The target is a HicB-like antitoxin domain-containing protein from Pseudomonadota.

Target sequence: MLFRYPVAIEIGNEKTAYGVVVPDLPGVFSAGDTLEDALANAEEAILFALEDIVESGADIPPPTELEWMMLGKGGKGGPKRFPPSRWGWFVVNVDTGKLTAKAVRLNITLPEPLLKAIDKRVSAIGGTRSGYLAALAQRDLNKHRAA

Starting minibinder: SNKMDIEKIKEKARELDRAAGVSGLGKKLFEVIMEEGITTREALFMIQELIQIAKELKEKGLTPEEIGEKLNVIIDKLREELKRRLAKEQ

This is the structural model for those sequences.
């Protein structure tokens, strides 16, 4: 699935590289000597940031609509921060299929009655034992992170 | 030319410490820039964006210690991104 992040690009010249800021992802930026390099570097920077978000157990932030970002609605972007005389707007497409959480194989010990109850539940709702355990752990971690 | 570029980078890095209200961020970032071999033009842009982030965090009411912690994380991530980019170009 493609996520479409608006990016602000400062146009490079003899003294300044092409610079990219991603207002939906604070702290994510890139640069390059050409527009093409800056955009390619921005895609990589966005993927790295989203990988960190996924690994932390948080949801990927939804992209702001390009028009909202250009107008500065919601406190991000806008012509004051990114004057059109020096900045342009692009959309960087990021394939979320590249966001792969590495599965780690491990051994654990559970009380037999609990394991049987887990397996019964998995059979009823579909999926796998490890998928069930991961989903529950993720929900608990998200609940306590938000609190 | 190289001498002048280095002095520009150092001055910009000092501006980062002033903007964040902590010491040491500029030195750390300068080391990242020198280790990873990015161009002066890229370095100046990246430092300016960190300065902008520091100002935005200050406007949101974060303390210098909180700003420093967040910027350190960003600089560490930037180091890793630049290492990956350099490795691909080799």
């Amino acid at each position: 699935m493609l996520f479409r992040y608006p990016v602000a690009i400062e146009i490079g010249n003899e003294k300044t590289a092409y610079g990219v800021v991603v207002p939906d992802l604070p702290g994510v930026f890139s640069a390059g000597d050409t527009l093409e390099d800056a955009l390619a570097n921005a895609e990589e920077a966005i993927l790295f940031a989203l990988e960190d978000i996924v690994e932390s157990g948080a949801d990927i932030p939804p992209p702001t609509e390009l028009e909202w970002m250009m107008l500065g609605k919601g406190g991000k972007g806008g012509p004051k921060r990114f004057p059109p005389s020096r900045w342009g707007w692009f959309v960087v497409n990021v394939d979320t299929g590249k966001l792969t959480a590495k599965a780690v194989r491990l051994n654990i010990t559970l009380p037999e009655p609990l394991l049987k109850a887990i397996d019964k539940r998995v059979s009823a709702i579909g999926g796998t034992r490890s998928g069930y355990l991961a989903a529950l752990a993720q929900r608990d971690l998200n609940k306590h992170r938000a609190a | 030319s190289n001498k002048m570029d280095i002095e520009k980078i150092k001055e910009k890095a000092r501006e980062l410490d002033r903007a964040a209200g902590v010491s040491g961020l500029g030195k750390k970032l300068f080391e990242v820039i020198m280790e990873e071999g990015i161009t002066t033009r890229e370095a100046l842009f990246m430092i300016q964006e960190l300065i902008q982030i520091a100002k935005e965090l200050k406007e949101k009411g974060l303390t210098p210690e909180e700003i420093g912690e967040k910027l350190n994380v960003i600089i560490d991530k930037l180091r890793e991104e630049l290492k990956r980019r350099l490795a691909k170009e080799q």

Every structure and binding effect described here is computed, and none is measured.

## Mutant 1: I53M

The binder's I53, in helix 3, rests against target F29. Under I53M, predicted affinity hardly moves, so the starting design remains the template for further swaps. Methionine only grazes target P26 and G27, and binder L78 also leaves F29, so these particular contacts seem dispensable.

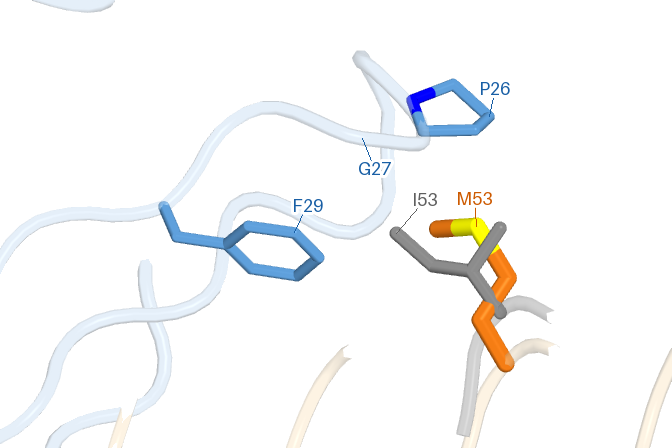
I53M near target P26, G27 and F29, with the old side chain gray, the new one orange and target residues blue. These views use one predicted model apiece and draw its polar contacts as dashes; the text follows the consensus of the predictions, so the two can differ.

## Mutant 2: E42D and K77G

Binder E42 touches target A31, close to the like-charged D33, while binder K77 forms a salt bridge with target D52. Together, the swaps badly hurt predicted binding. The binder can no longer be placed reliably. The pair removes a favorable charge and keeps an unfavorable one, which may explain the drop.

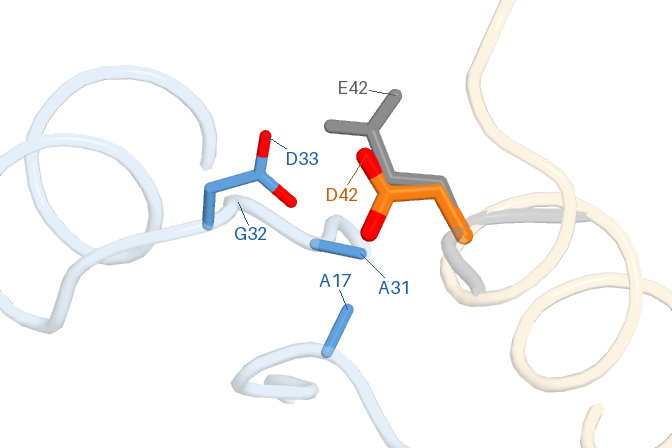
E42D, overlaid on the template's pose, beside target A31, G32 and D33.

## Mutant 3: E56Q and E81F

Binder E56 brushes target R81, and binder E81 lies against target A45 and F48. With E56Q and E81F introduced, the computed verdict is essentially no change, and the template stays. Phenylalanine keeps those neighbors and adds target E44, apparently without net benefit.

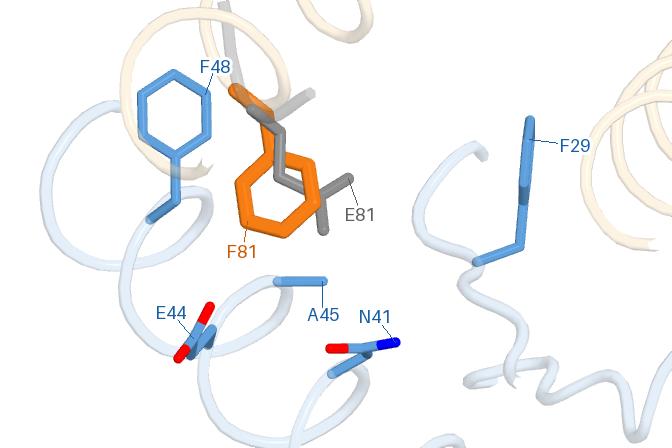
E81F with target E44, A45 and F48.

## Mutant 4: K77G

This swap alone removes the lysine that pairs with target D52. If you make K77G, predicted binding goes down. No dependable complex emerges. Losing the salt bridge is a likely cause, though glycine may also loosen the binder's helix 4.

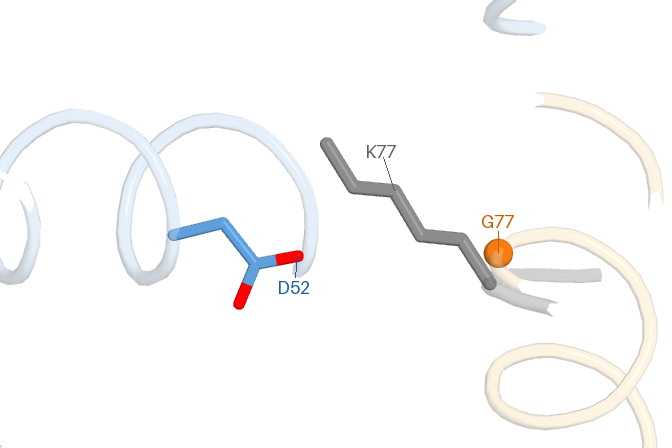
K77G opposite target D52.

## Mutant 5: F45M and E49I

Binder F45 sits on target G19, V20 and W87, while binder E49 lies across target V21 and F29 and pairs with R81. Under these swaps, modelled affinity falls steeply. The binding mode is uncertain, but losing an aromatic ring and a salt bridge together plausibly undermines helix 3's grip.

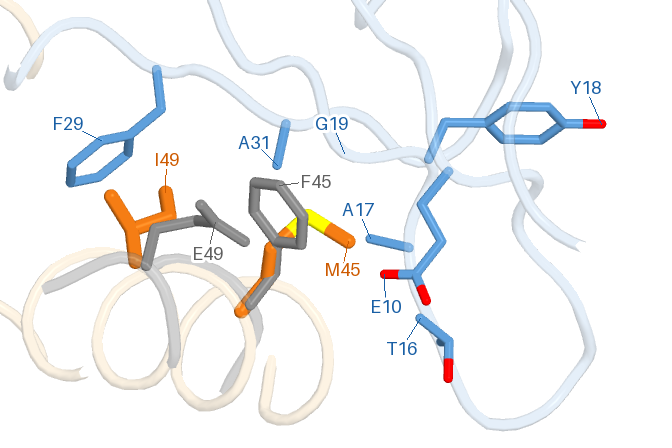
F45M and E49I, overlaid on the template's pose, near target G19, F29 and A31.

## Mutant 6: T39K and R84Y

T39, in a binder loop, skims target D33, and binder R84 leans on target F48 while bridging to E51. This pair does serious harm to predicted binding. There is no trustworthy geometry to inspect. Tyrosine cannot replace arginine's charge, but either swap could be responsible.

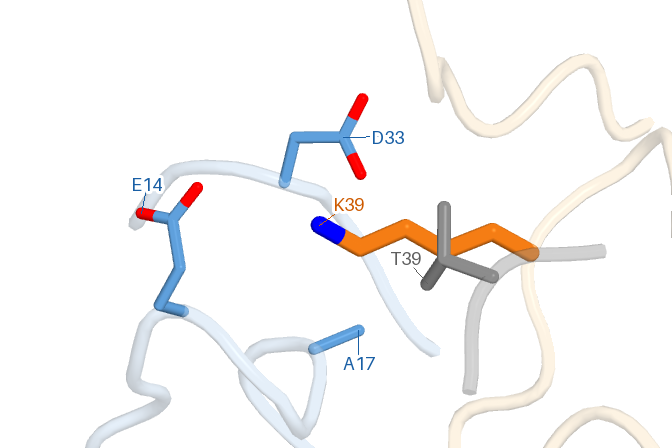
T39K near target E14, A17 and D33.

## Mutant 7: E42N and M46D

Binder E42 sits by target A31 and D33, and binder M46 contacts target F29. If E42N and M46D are introduced, the prediction is severe impairment. The binder finds no convincing placement. I suspect the cost of putting aspartate against an aromatic ring, though that swap is not isolated.

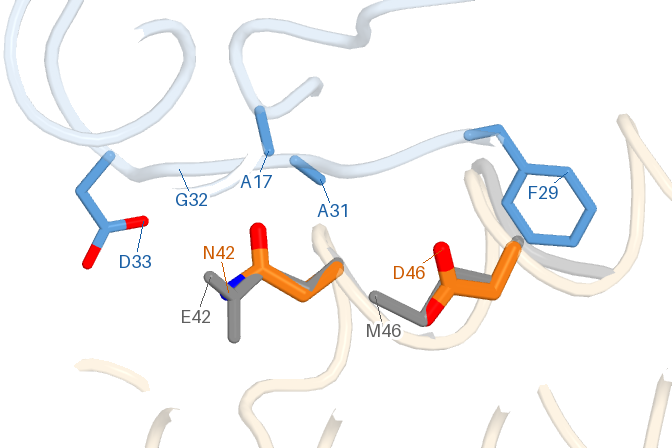
E42N and M46D, overlaid on the template's pose, near target F29, A31 and D33.

## Mutant 8: E42S

Here the only change is to the glutamate beside target A31 and D33. Make E42S, and predicted binding goes up, so this becomes the template. Serine makes only glancing contact with target A17, A31, G32 and D33, suggesting that the gain comes from relieving charge repulsion.

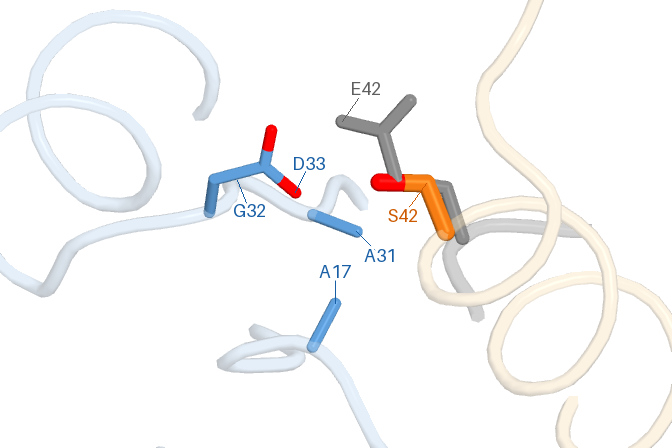
E42S among target A17, A31, G32 and D33.

## Mutant 9: R41K and M46H

Binder R41 runs along target K15 to A17, hydrogen-bonds to the N13 and T16 backbone and pairs with D33. Binder M46 touches target F29. Under R41K and M46H, computed affinity holds roughly level, and neither is kept. Lysine still follows the loop but loses the T16 bond and the salt bridge. Histidine touches target F29 and S30, while binder L78 leaves F29. The contacts do not explain why these losses cost so little.

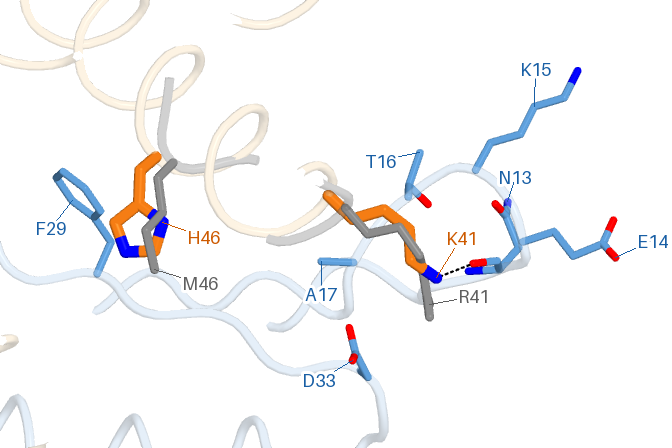
R41K and M46H with target N13, T16, F29 and D33.

## Mutant 10: S42Q and E89R

Binder S42 sits lightly against target A17 and A31 to D33, while binder E89 has no lasting partner. The pair helps predicted binding, and both join the template. Glutamine rests on target A31 and G32 and hydrogen-bonds to D33, and the new arginine hydrogen-bonds to target N41. Binder T39 and R41 also close in on D33, though R41 loses its bond to the target's T16 backbone. Either swap could supply the gain.

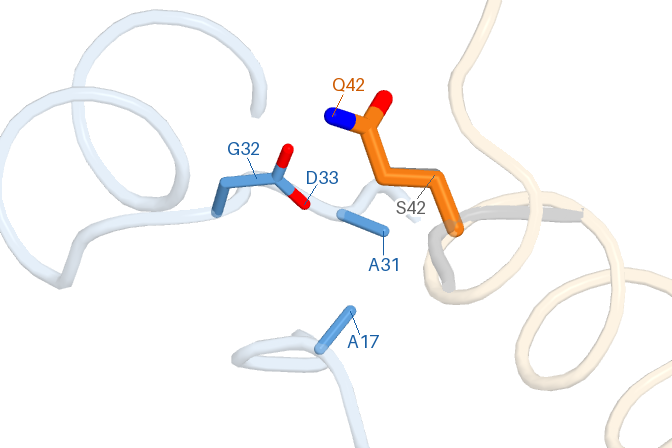
S42Q beside target A31, G32 and D33.

## Mutant 11: E36T and Q48R

Neither E36, in binder helix 2, nor Q48, in helix 3, consistently touches the target. With both swaps introduced, the computed verdict is a large improvement, and both are carried forward. T36 stays out of contact, while R48 forms a salt bridge with target E10 despite nearby target R86. Binder Q42 and M46 settle against target D33 and S30 respectively, and binder R85 loses a hydrogen bond to target N41. The new bridge is the tempting explanation, but T36 may contribute indirectly.

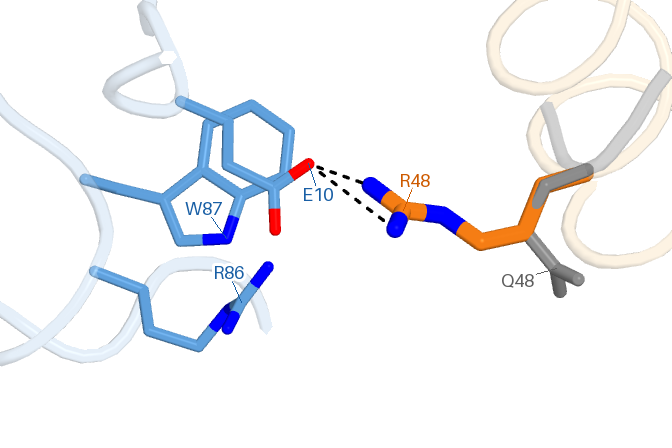
Q48R with target E10, R86 and W87.

## Mutant 12: E49H and L78I

Binder E49 contacts target V21, F29 and R81, and binder L78 also meets F29. If you make these swaps, predicted binding drops sharply. Both new side chains keep the nonpolar contacts, but the R81 salt bridge disappears, as do binder R89's links to target N41 and E44. The missing polar interactions are the likelier cause.

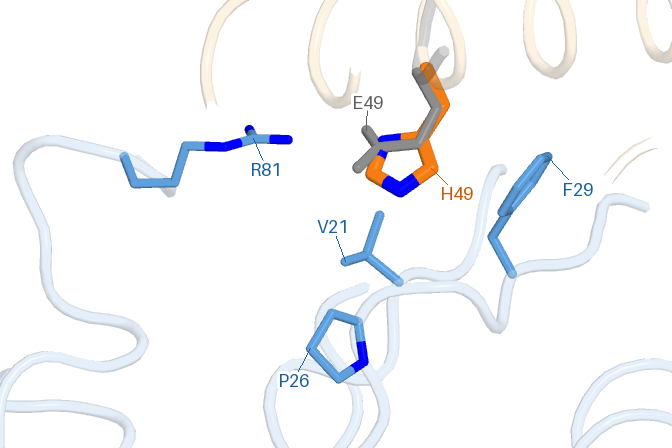
E49H near target V21, F29 and R81.

## Mutant 13: F45R and E49W

Binder F45 and E49 cover the target's strands around V20, V21 and F29, with E49 also holding target R81. Under F45R and E49W, modelled affinity moves far downward. No reliable arrangement results. A charge on a nonpolar patch and a bulky ring replacing a salt bridge are both plausible liabilities.

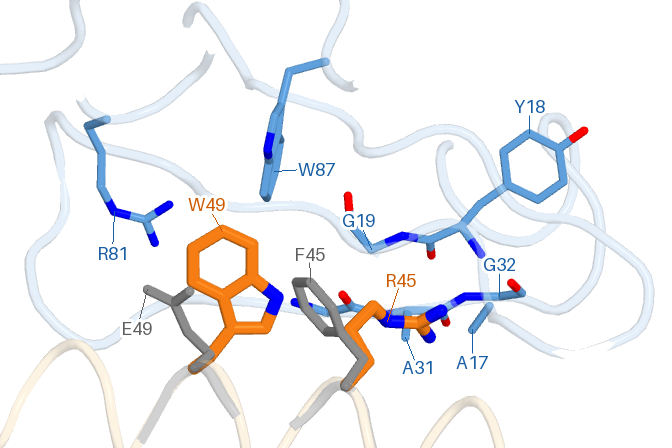
F45R and E49W, overlaid on the template's pose, near target G19, R81 and W87.

## Mutant 14: R85S

Binder R85 lies against target N41, hydrogen-bonds to its backbone and pairs with target E44. Serine here is predicted to hurt binding greatly. It scarcely reaches N41, and binder T39, R41 and Q42 lose their packing against target D33. Arginine's length and charge seem to steady the interface beyond its immediate neighbors.

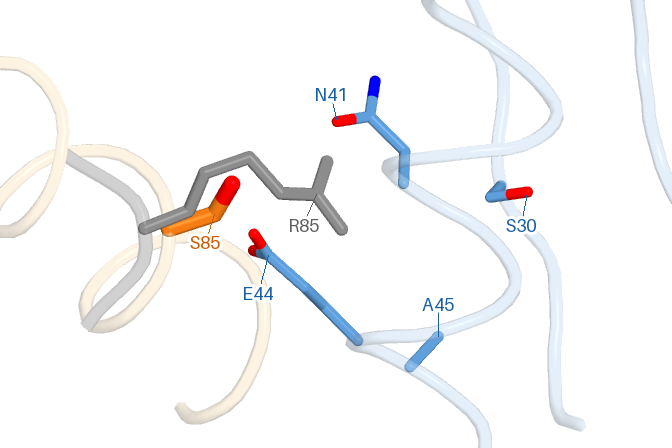
R85S facing target N41, E44 and A45.

## Mutant 15: E49P and E80D

Binder E49 engages target V21, F29 and R81, and binder E80 touches target F48. If these swaps are introduced, the expected result is much weaker binding. The binder adopts a different pose, with P49 against target M70 and W89 and binder D80 out of contact. Proline may distort helix 3 as well as removing the salt bridge.

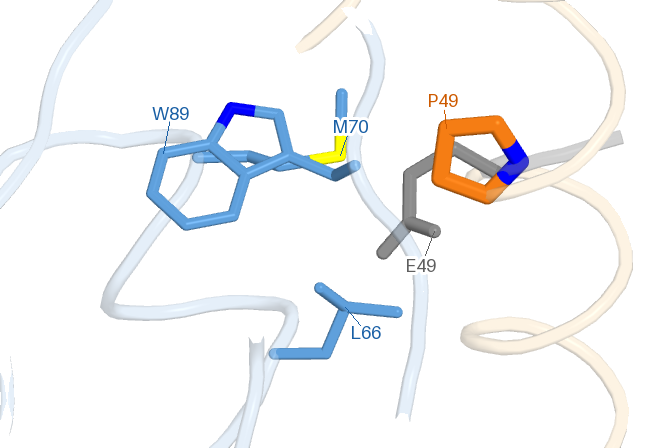
E49P near target L66, M70 and W89, with the old binder overlaid on the new pose.

## Mutant 16: L78W and R84Y

Binder L78 meets target F29, and binder R84 engages target F48 and E51. Make both swaps, and computed binding goes down a long way. Tryptophan finds no stable contact, tyrosine keeps F48 but loses E51, and binder Q52 and E56 release target R81. Excess bulk, lost charge or both could be responsible.

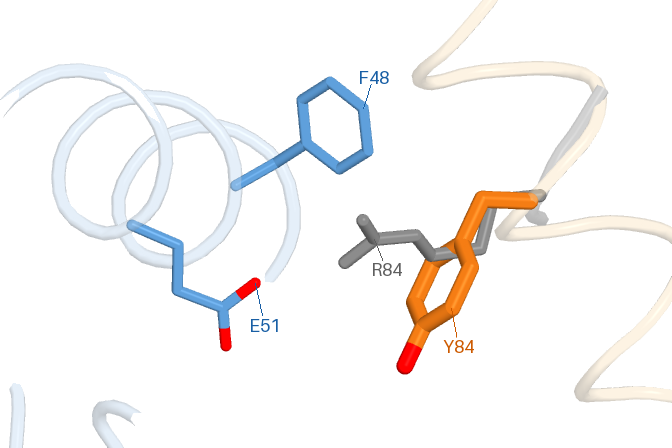
R84Y beside target F48 and E51.

## Mutant 17: K77H and R85N

Binder K77 and R85 pair with target D52 and E44 respectively, and R85 also holds target N41. Under these swaps, predicted affinity falls heavily. Histidine touches target F48 and hydrogen-bonds to D52, but asparagine only brushes N41 and E44, and contacts around target D33 loosen. This resembles R85S, so shortening position 85 may suffice to explain it.

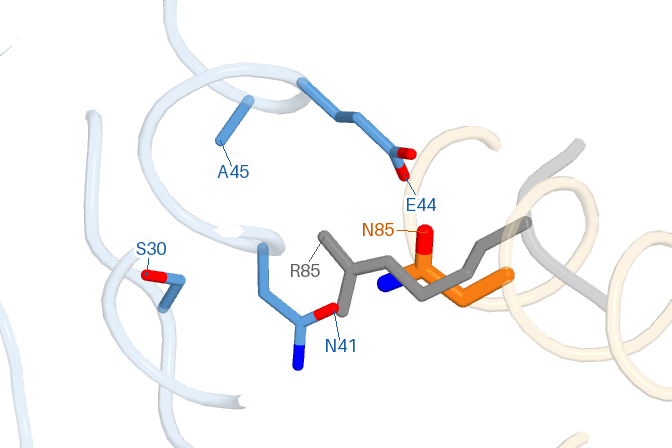
R85N facing target N41, E44 and A45.

## Mutant 18: F45L

Consider the binder's F45 on its own, seated on target G19, V20 and W87. Leucine severely hurts predicted binding. The complex becomes too uncertain to interpret, but hydrophobicity alone appears insufficient. Glycine leaves room on a strand's surface, which a broad, flat ring probably fills better.

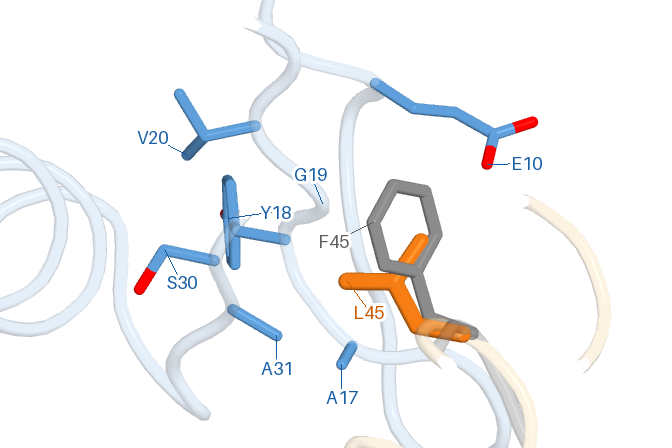
F45L, overlaid on the template's pose, near target G19, V20 and A31.

## Mutant 19: M46H

Binder M46 lies against target F29 and S30. If M46H is introduced alone, the computed verdict is impairment. Histidine keeps both neighbors and binder F45 gains target S30 and A31, but binder L78 loses F29. That loss also occurs without penalty in mutant 9, so the cost seems to depend on the surrounding sequence.

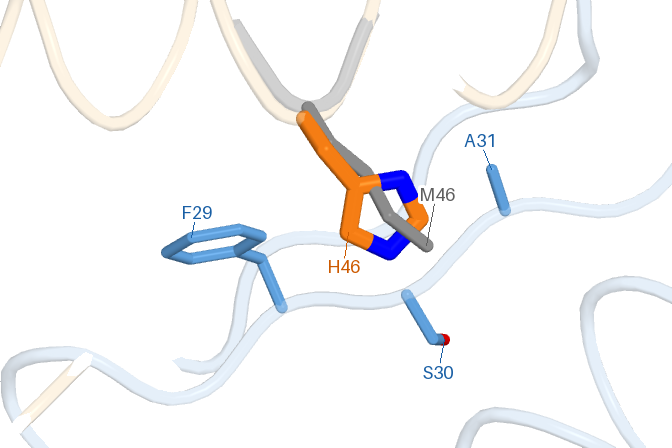
M46H beside target F29, S30 and A31.

## What the target wants

The best design is mutant 11, which carries E36T, E42Q, Q48R and E89R and is predicted to bind far better than the start.

Final sequence: SNKMDIEKIKEKARELDRAAGVSGLGKKLFEVIMETGITTRQALFMIRELIQIAKELKEKGLTPEEIGEKLNVIIDKLREELKRRLAKRQ

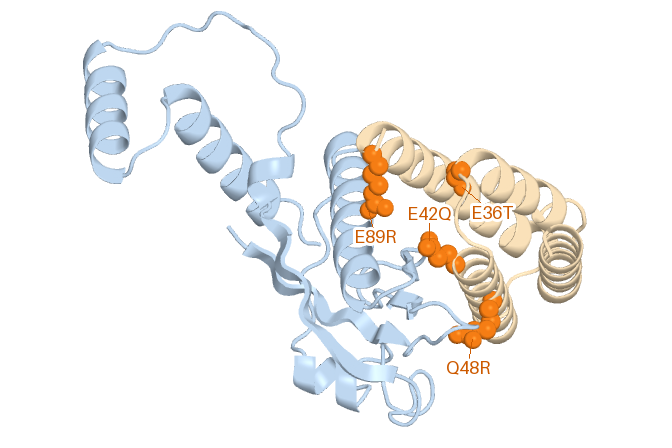
The final complex, with the target pale blue, the binder pale orange and side chains that differ from the start as orange spheres.

On binder helix 3, the predictions favor phenylalanine at 45 over the target's strands, methionine at 46 against target F29, and glutamate at 49 reaching target R81, although 49 is only ever changed alongside another position. Position 42 does better neutral beside target D33, as serine or, together with E89R, as glutamine. Arginine at 48, opposite target E10, is favored in combination with E36T.

On binder helix 4, they favor long, positive side chains facing the target's acidic helix: K77 for D52, R84 for E51, and R85 and R89 for N41 and E44. Single swaps support 77 and 85, while the evidence for 84 and 89 comes from pairs. Binder positions 53, 56 and 81 tolerate the swaps tried.

The predictions argue against an acid beside target D33, losing the ring at binder position 45, and shortening or neutralizing the side chains that bridge to the target's helix.